# Substitutions in a minibinder against a MarR family regulator

The target was a bacterial DNA-binding transcriptional regulator of the MarR family.

Target sequence: MDHRILALTLMEPDQDGVGAQLSFALYGAANRVARLHKPFLRPLGLTFPQYLVILELLKLSPLTVGELGDRLGMETGTLTPLLKRLQTSGMVTRTRDVSDERRVLIDLTARSRDIETDVRAISGKIRTACQLTEAGLADLRRTLEALGHPVVTKQQ

Starting design, a 64-residue minibinder: NGALYMSDAEIREFLRRVKARNPDLTDDEIEELFRIIKAKGQNVLEAGIEATKFVFMVADAREQ

In silico complex, binder last:
């Protein structure tokens, strides 16, 4: 991370507060990464959140909506409209779990499996576009994991 | 409190900046995002993550 950019974000604490500055820096970084995906996702007809869903299902499918939400860090209510749009575009199936009709199973279609190689290749293209080293990526991952799932001895 | 805690005022200022970058977000959408951040424990990471997810989900819904 560019120290000067972070420092500039934090140099406005009396107007924005430290928490607001840090939150917006995280938001900005995530948005920049998501936008870097767009040129590679557009030919596949996928939005960034749709791509994240496809990636998780490529790792393990079928999944219930709840299991998929846990993997993506998304609430079921937020995820359901996204899955309905993916179903409409022919990328996933949504079927009732015969063993528990309150659960909906999500699986990949033949169409989404046909683009698996292209979808899996995007991470390498993003790594190149971001000019991240393996060490830099590992450091960033550790920092983000500590923030998202802190091992706290006290209340968060 | 952890160093990453956000007061309500800090969340409001964060959301003002998100709205400035996304002028199409409605006031109702901003209030829903405020509620989500508070429910997630009012910390810097949750605010950044939830705002990012929210904006992408709104964009996905509008890109029929």
């Amino acid at each position: 991370m560019d120290h000067r950019i972070l420092a500039l974000t934090l140099m406005e604490p009396d107007q924005d507060g430290v928490g607001a500055q840090l939150s917006f820096a995280l938001y900005g970084a995530a948005n920049r990464v998501a936008r870097l995906h767009k040129p590679f996702l557009r030919p596949l007809g996928l939005t960034f959140p749709q791509y994240l869903v496809i990636l998780e299902l490529l790792k393990l499918s079928p999944l219930t909506v709840g299991e998929l939400g846990d993997r993506l860090g998304m609430e079921t209510g937020t995820l359901t409209p996204l899955l309905k749009r993916l179903q409409t575009s022919g990328m996933v199936t949504r079927t009732r779990d015969v063993s528990d009709e309150r659960r909906v199973l999500i699986d990949l279609t033949a169409r989404s499996r046909d683009i698996e190689t292209d979808v899996r290749a995007i991470s390498g293209k993003i790594r190149t576009a971001c000019q991240l080293t393996e060490a830099g990526l590992a450091d960033l991952r550790r920092t983000l994991e500590a923030l998202g799932h802190p091992v706290v001895t006290k209340q968060q | 409190n952890g160093a990453l805690y956000m007061s309500d005022a800090e969340i409001r200022e964060f959301l003002r900046r998100v709205k400035a970058r996304n002028p199409d977000l409605t006031d109702d959408e901003i209030e829903e995002l405020f509620r989500i951040i508070k429910a997630k424990g009012q910390n810097v990471l949750e605010a950044g993550i939830e705002a990012t997810k929210f904006v992408f989900m709104v964009a996905d819904a509008r890109e029929q």

The site on the target was mostly helical. One stretch ran from D16 to K38 and included the aromatic residues F24 and Y27. The remainder took in residues around P49, residues between L72 and R85, and L144, L147 and G148 near the C-terminus.

All structures and changes in binding described here were predicted, and none was measured. Each mutant was made from, and compared with, the best design up to that point, called the working design. Initially this was the starting design, which could not be placed reliably on the target and so offered no contacts for comparison.

## L45V

L45V, in binder helix 3, left predicted binding about the same and was not kept. The new valine only grazed target L26 and L147. It preserved the hydrophobic character of leucine with a shorter reach, which may be why it made little difference.

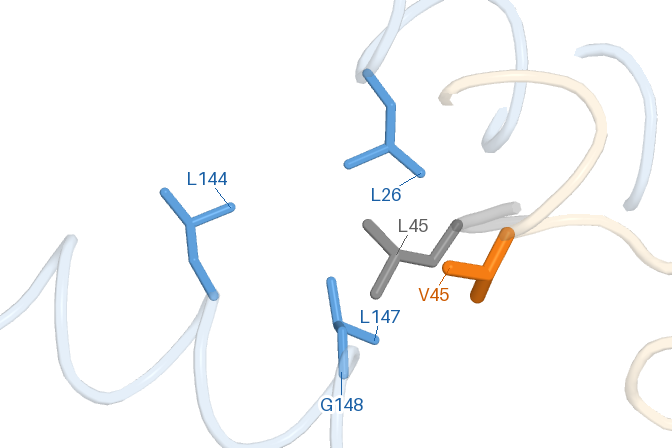
Binder L45V with target L26, L144, L147 and G148, showing the old side chain in gray, the new one in orange and target residues in blue. Here and below, any dashes link polar atoms that lie close in one sampled model; only those that persist from model to model count as bonds in the text.

## N22L+T52R

The N22L+T52R mutant underperformed in silico. It exchanged a polar loop residue of the binder for a hydrophobic one and put a long, positive side chain on helix 3. No dependable complex emerged, and the loss could not be assigned to either substitution.

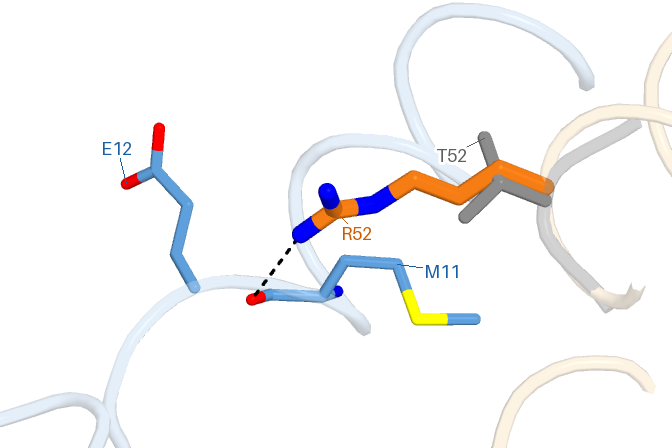
Binder T52R with target M11 and E12, the old binder laid onto the new pose.

## E13K

Reversing a charge in binder helix 1 with E13K had no clear effect on predicted binding. The lysine lay against target D16 and formed a salt bridge with it. Although the charges were complementary, the pairing brought no evident advantage, perhaps because water competes well for charged groups at a surface. The working design kept E13.

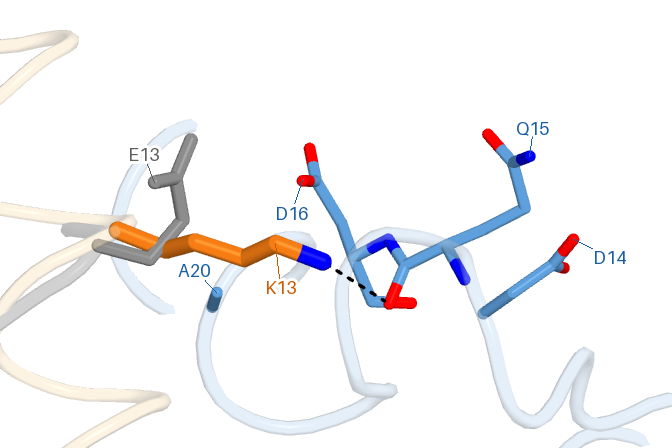
Binder E13K with target D14, Q15, D16 and A20.

## T52I

T52I performed on a par with the working design in silico and was set aside. Isoleucine kept the branched shape of threonine at this helix 3 position while replacing its hydroxyl with hydrocarbon. The binder's placement remained uncertain, so contacts offered no explanation.

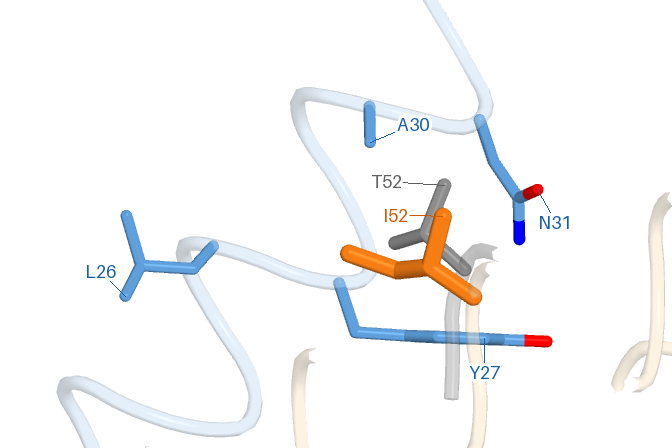
Binder T52I with target L26, Y27, A30 and N31.

## V18Y

V18Y was predicted to diminish binding. A compact hydrophobic residue in binder helix 1 gave way to a much larger aromatic one. Crowding was a possible cause, but there was no trustworthy complex in which to check it.

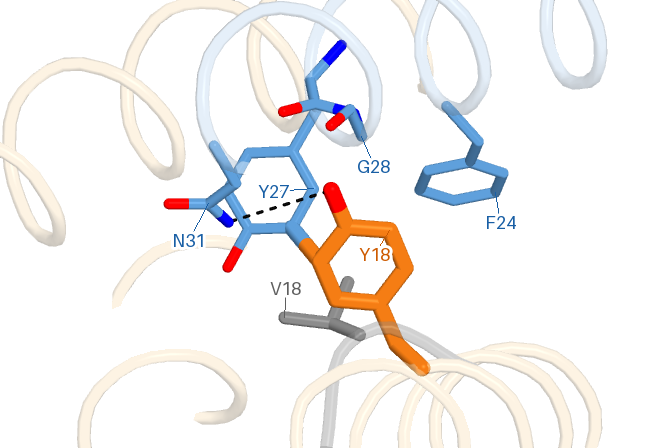
Binder V18Y with target F24, Y27, G28 and N31, the old binder superimposed on the new pose.

## L45S

With L45S, the binder underperformed in silico, and its position on the target was unresolved. Since valine had been tolerated at the same place in helix 3, the result suggested that position 45 needed some hydrophobic surface, which a small, polar serine could not supply.

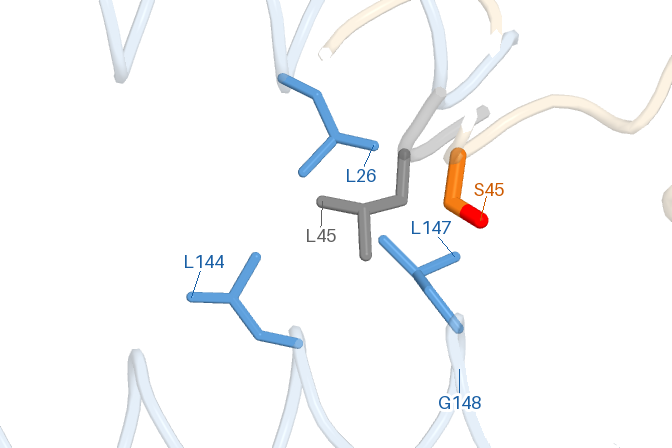
Binder L45S with target L26, L144, L147 and G148.

## N22I+D60Y

Together, N22I+D60Y were predicted to diminish binding. The binder lost a hydrogen-bonding amide in a loop and traded a negative charge on helix 3 for a bulky ring. Either could have been responsible, and there were no reliable contacts to distinguish them.

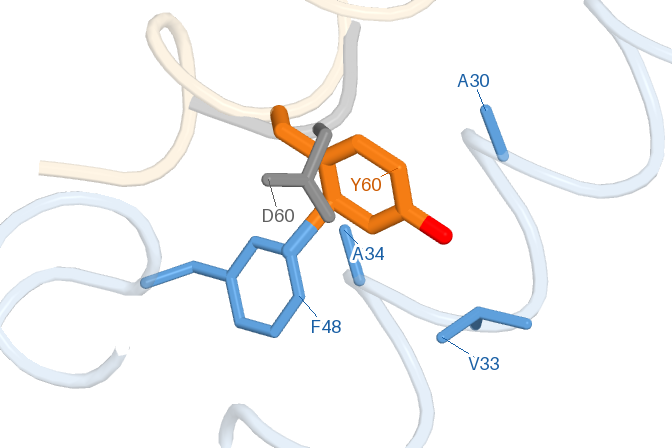
Binder D60Y with target A30, V33, A34 and F48, the old binder overlaid on the new pose.

## M6Q+D60N

M6Q+D60N underperformed the working design in silico. Both substitutions roughly preserved size, but glutamine made binder loop position 6 more polar and asparagine removed the charge at position 60. The mutant had no well-defined binding mode, and the two effects could not be separated.

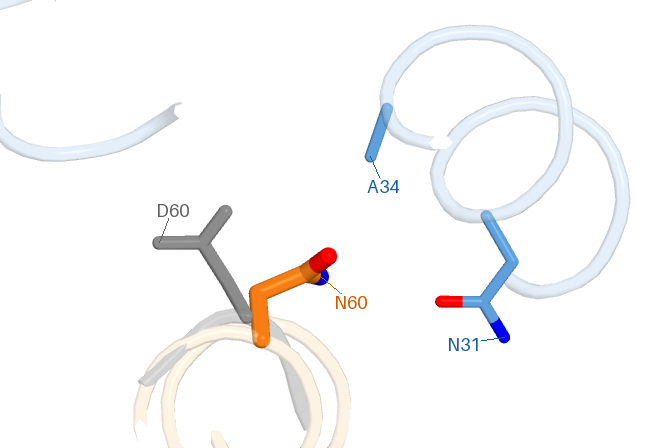
Binder D60N with target N31 and A34, the old binder laid onto the new pose.

## N43Y

Predicted binding was essentially unchanged by N43Y, which was not carried forward. Adding an aromatic ring to the binder loop just before helix 3 left the arrangement of the two proteins in doubt.

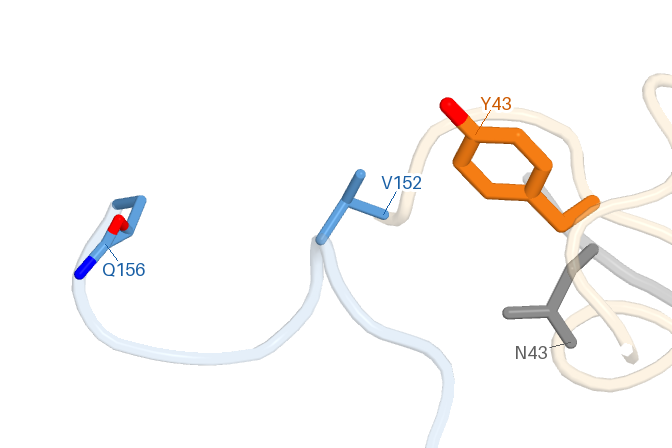
Binder N43Y with target V152 and Q156.

## M57Y+D60S

The helix 3 pair M57Y+D60S was predicted to diminish binding. A flexible methionine became a rigid ring and aspartate became a smaller, neutral serine, with no credible complex to interpret. Like the earlier mutants that removed binder D60, this one carried a second substitution, so the value of that charge was only suggested.

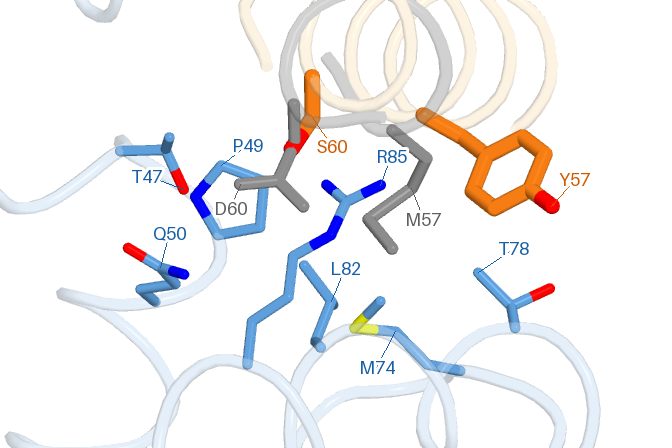
Binder M57Y+D60S with target T47, P49, Q50, M74, T78, L82 and R85.

## F14V+A61T

In silico, F14V+A61T underperformed. It removed an aromatic ring from binder helix 1 and put β-branched residues, which tend to suit helices less well, into both helix 1 and helix 3. Lost packing or less stable helices were plausible causes, but the docking was too uncertain to say.

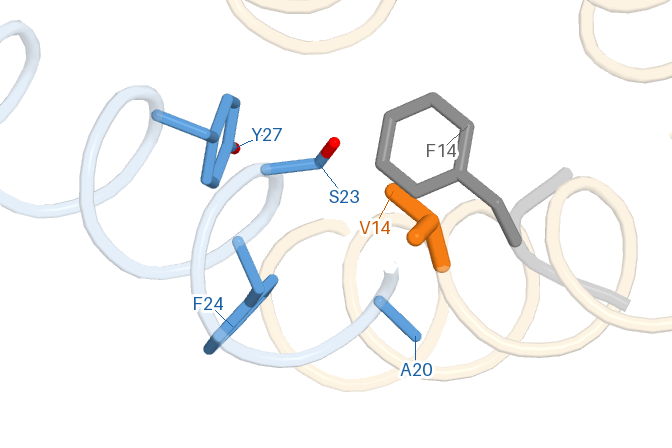
Binder F14V with target A20, S23, F24 and Y27.

## E63P

E63P, at the end of binder helix 3, was predicted to diminish binding. Proline lacks both the charge of glutamate and the backbone NH used for helical hydrogen bonds. Either loss might have mattered, and no contacts could be assigned with confidence.

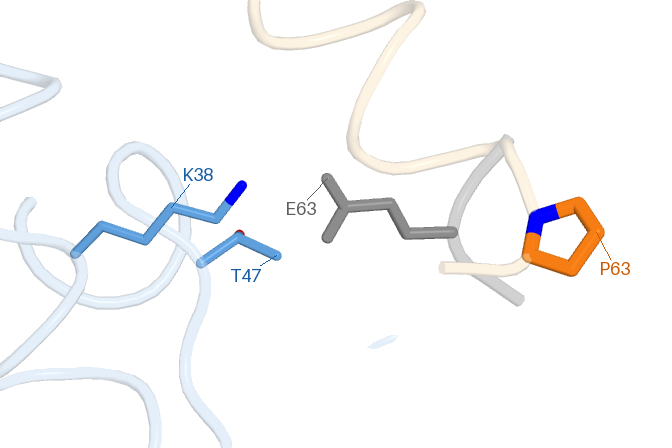
Binder E63P with target K38 and T47.

## E13M

The E13M mutant roughly matched the working design in silico and was not adopted. Its orientation on the target stayed unclear. With glutamate, lysine and methionine all faring similarly, binder position 13 appeared indifferent to charge in this background.

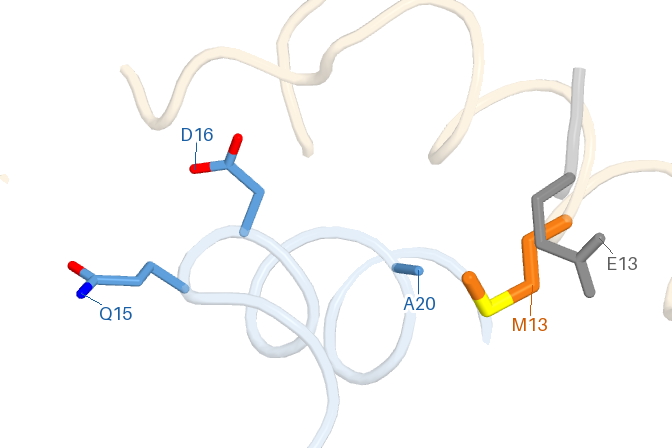
Binder E13M with target Q15, D16 and A20.

## F14N

F14N underperformed in silico and gave no convincing complex. Here the ring in binder helix 1 was removed without any accompanying change, so the loss belonged to position 14. A need for a large hydrophobic side chain would fit both this result and that of F14V+A61T.

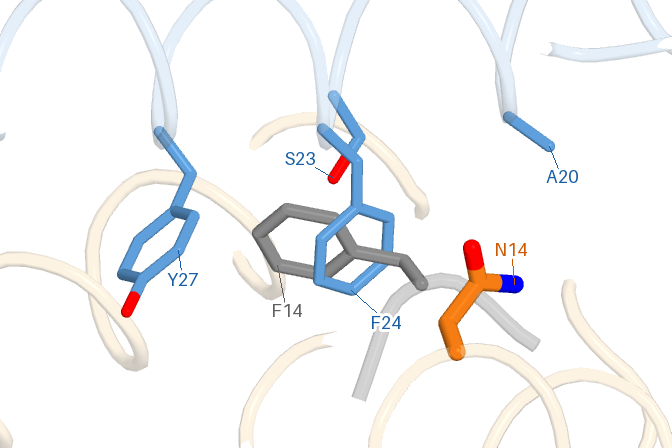
Binder F14N with target A20, S23, F24 and Y27.

## R17M+R21D

R17M+R21D was predicted to boost binding greatly, and the mutant became the working design. Whereas the starting design had no dependable placement, helix 1 now made defined contacts. Binder M17 rested against target A20 and F24. Binder D21 lay against target F24 and Y27, hydrogen-bonded to Y27 and formed a salt bridge with target R35.

The two arginines, a helical turn apart, may have been a poor match for an aromatic patch with a positive residue nearby. Methionine offered a flexible nonpolar surface, and aspartate a short hydrogen-bond acceptor of complementary charge. Neither was tried alone, so the credit went to the pair.

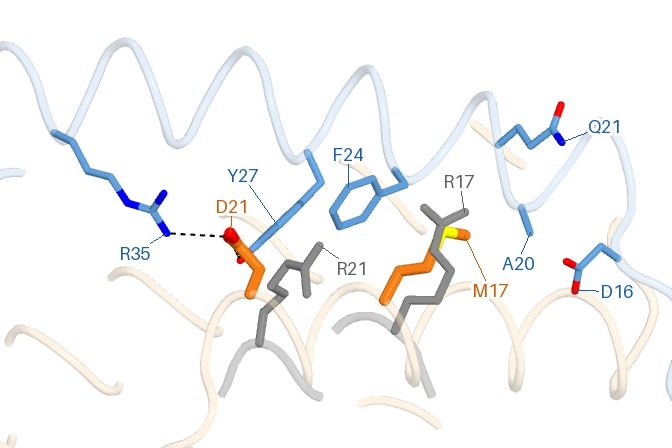
Binder R17M+R21D with target D16, A20, Q21, F24, Y27 and R35.

## F56W

F56W, in binder helix 3, outperformed the working design in silico and was carried forward. Phenylalanine had contacted target N31, A34, F48 and P49. Tryptophan kept the packing against A34, F48 and P49, reached target L52 and made a hydrogen bond to N31.

The larger indole ring probably filled this mostly hydrophobic patch more fully, while its NH offered a donor that phenylalanine lacks. The predicted gain came despite two losses elsewhere: binder M17 no longer packed against target A20, nor binder V44 against target S23.

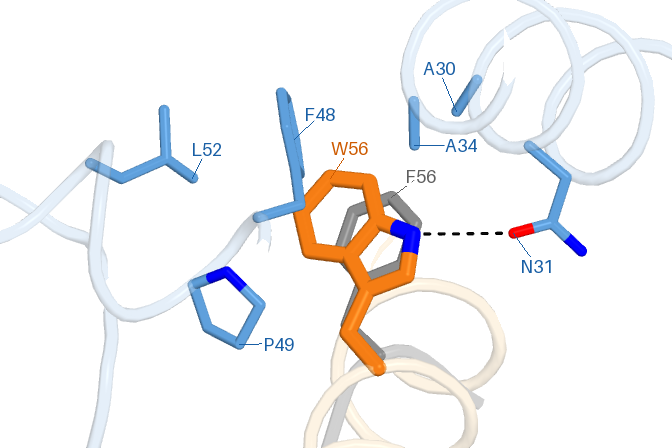
Binder F56W with target A30, N31, A34, F48, P49 and L52.

## A47Y

A47Y was predicted to diminish binding and was dropped. The alanine in binder helix 3 had only brushed target S23, and the much larger tyrosine did no more. Elsewhere, binder M6 shifted its packing from target S23 to A20, and binder L45 gained contact with target L26. These changes did not clearly explain the loss, though the ring itself added bulk without finding a new partner.

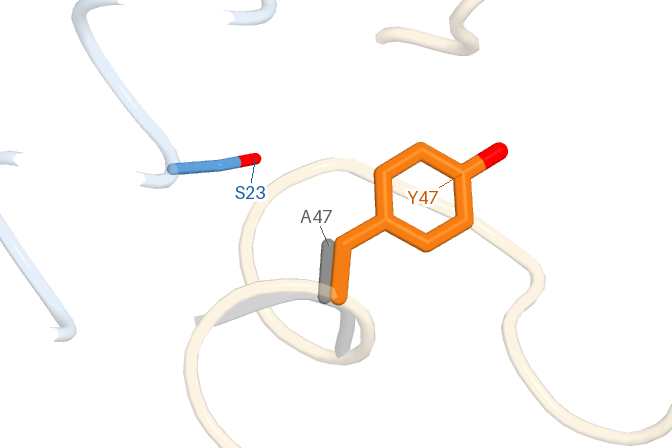
Binder A47Y with target S23.

## F14Y

The F14Y mutant underperformed in silico, so F14 stayed. Both rings sat against target A20, S23, F24 and Y27, and the mutant even gained contacts between binder E10 and target D16 and between binder V18 and target F24. Contacts alone therefore did not account for the result. One possibility was that the added hydroxyl lost access to water without gaining a hydrogen bond to the target.

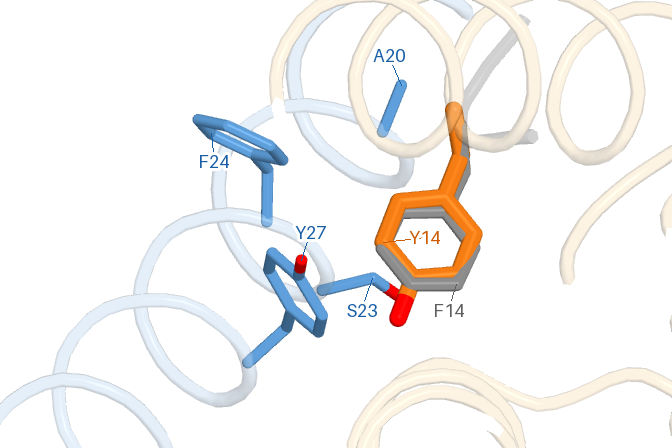
Binder F14Y with target A20, S23, F24 and Y27.

## T52A

T52A was predicted to boost binding and joined the working design. Threonine had pressed against target A30, whereas alanine only skimmed target Y27, A30 and N31. At the start of helix 3, binder V44 regained its packing against target S23 and binder L45 met target L26, while a salt bridge between binder K40 and target E75 was lost.

The smaller side chain may have let helix 3 settle more favorably on the target, and alanine also tends to stabilize helices. This reading was compatible with the lack of benefit from isoleucine or arginine, although both were tried in the starting design, and arginine only alongside N22L.

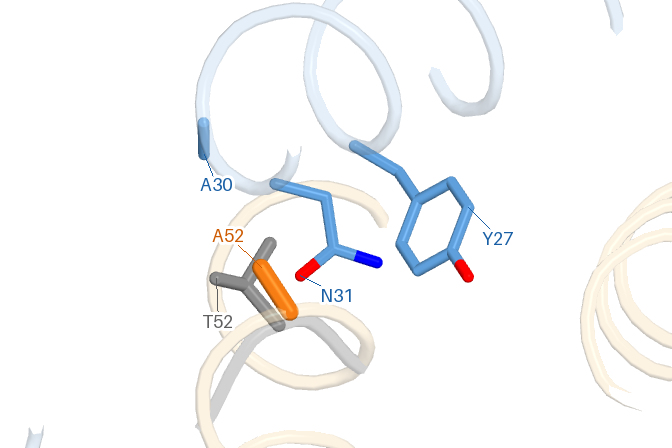
Binder T52A with target Y27, A30 and N31.

## R17M+R21D+T52A+F56W

The best design overall carried R17M+R21D+T52A+F56W. It far outperformed the starting design in silico, and its interface was predicted with confidence.

Final sequence: NGALYMSDAEIREFLRMVKADNPDLTDDEIEELFRIIKAKGQNVLEAGIEAAKFVWMVADAREQ

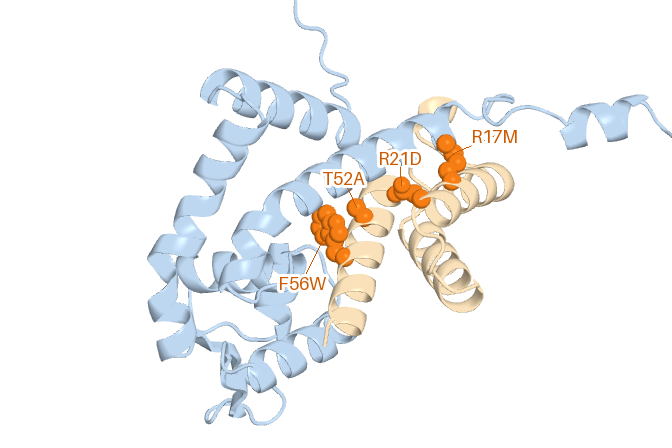
The whole final complex, with the target in pale blue, the binder in pale orange and the side chains that differ from the start as orange spheres.

## What the predictions favored for this target

On binder helix 1, the predictions favored a largely nonpolar face around target F24 and Y27. Binder F14 and V18 contacted both rings, and M17 contacted F24. Short polar side chains completed the patch, with binder D21 and the adjacent loop residue N22 each hydrogen-bonding to target Y27. The salt bridge from D21 to target R35 was absent from the final model, making the Y27 interaction the more persistent of the two.

On helix 3, they favored a small residue at position 52 and a large aromatic hydrogen-bond donor at 56, where tryptophan packed against target A30, A34, F48, P49 and L52 and bonded to N31. Hydrophobic residues lined the rest of this face: binder V44 met target G19, L22 and S23; binder L45 met target L26 and G148; binder A51 and V55 met target Y27; and binder M57 met target P49, M74, T78 and L82.

Acidic residues appeared to suit the far end of that helix. Binder D60 formed a salt bridge with target R85 and hydrogen bonds with target T47 and Q50, and binder E63 paired with target K38. Every mutant that replaced either one underperformed in silico, although none isolated the effect of charge.

The predictions argued against keeping the arginine pair at binder positions 17 and 21, replacing F14 with a more polar residue (even tyrosine), putting tyrosine at 18 or 47, or using serine at 45 or proline at 63. Added bulk helped at position 56, where it reached more of the target and made a hydrogen bond, while a turn away at position 52 a smaller side chain was preferred.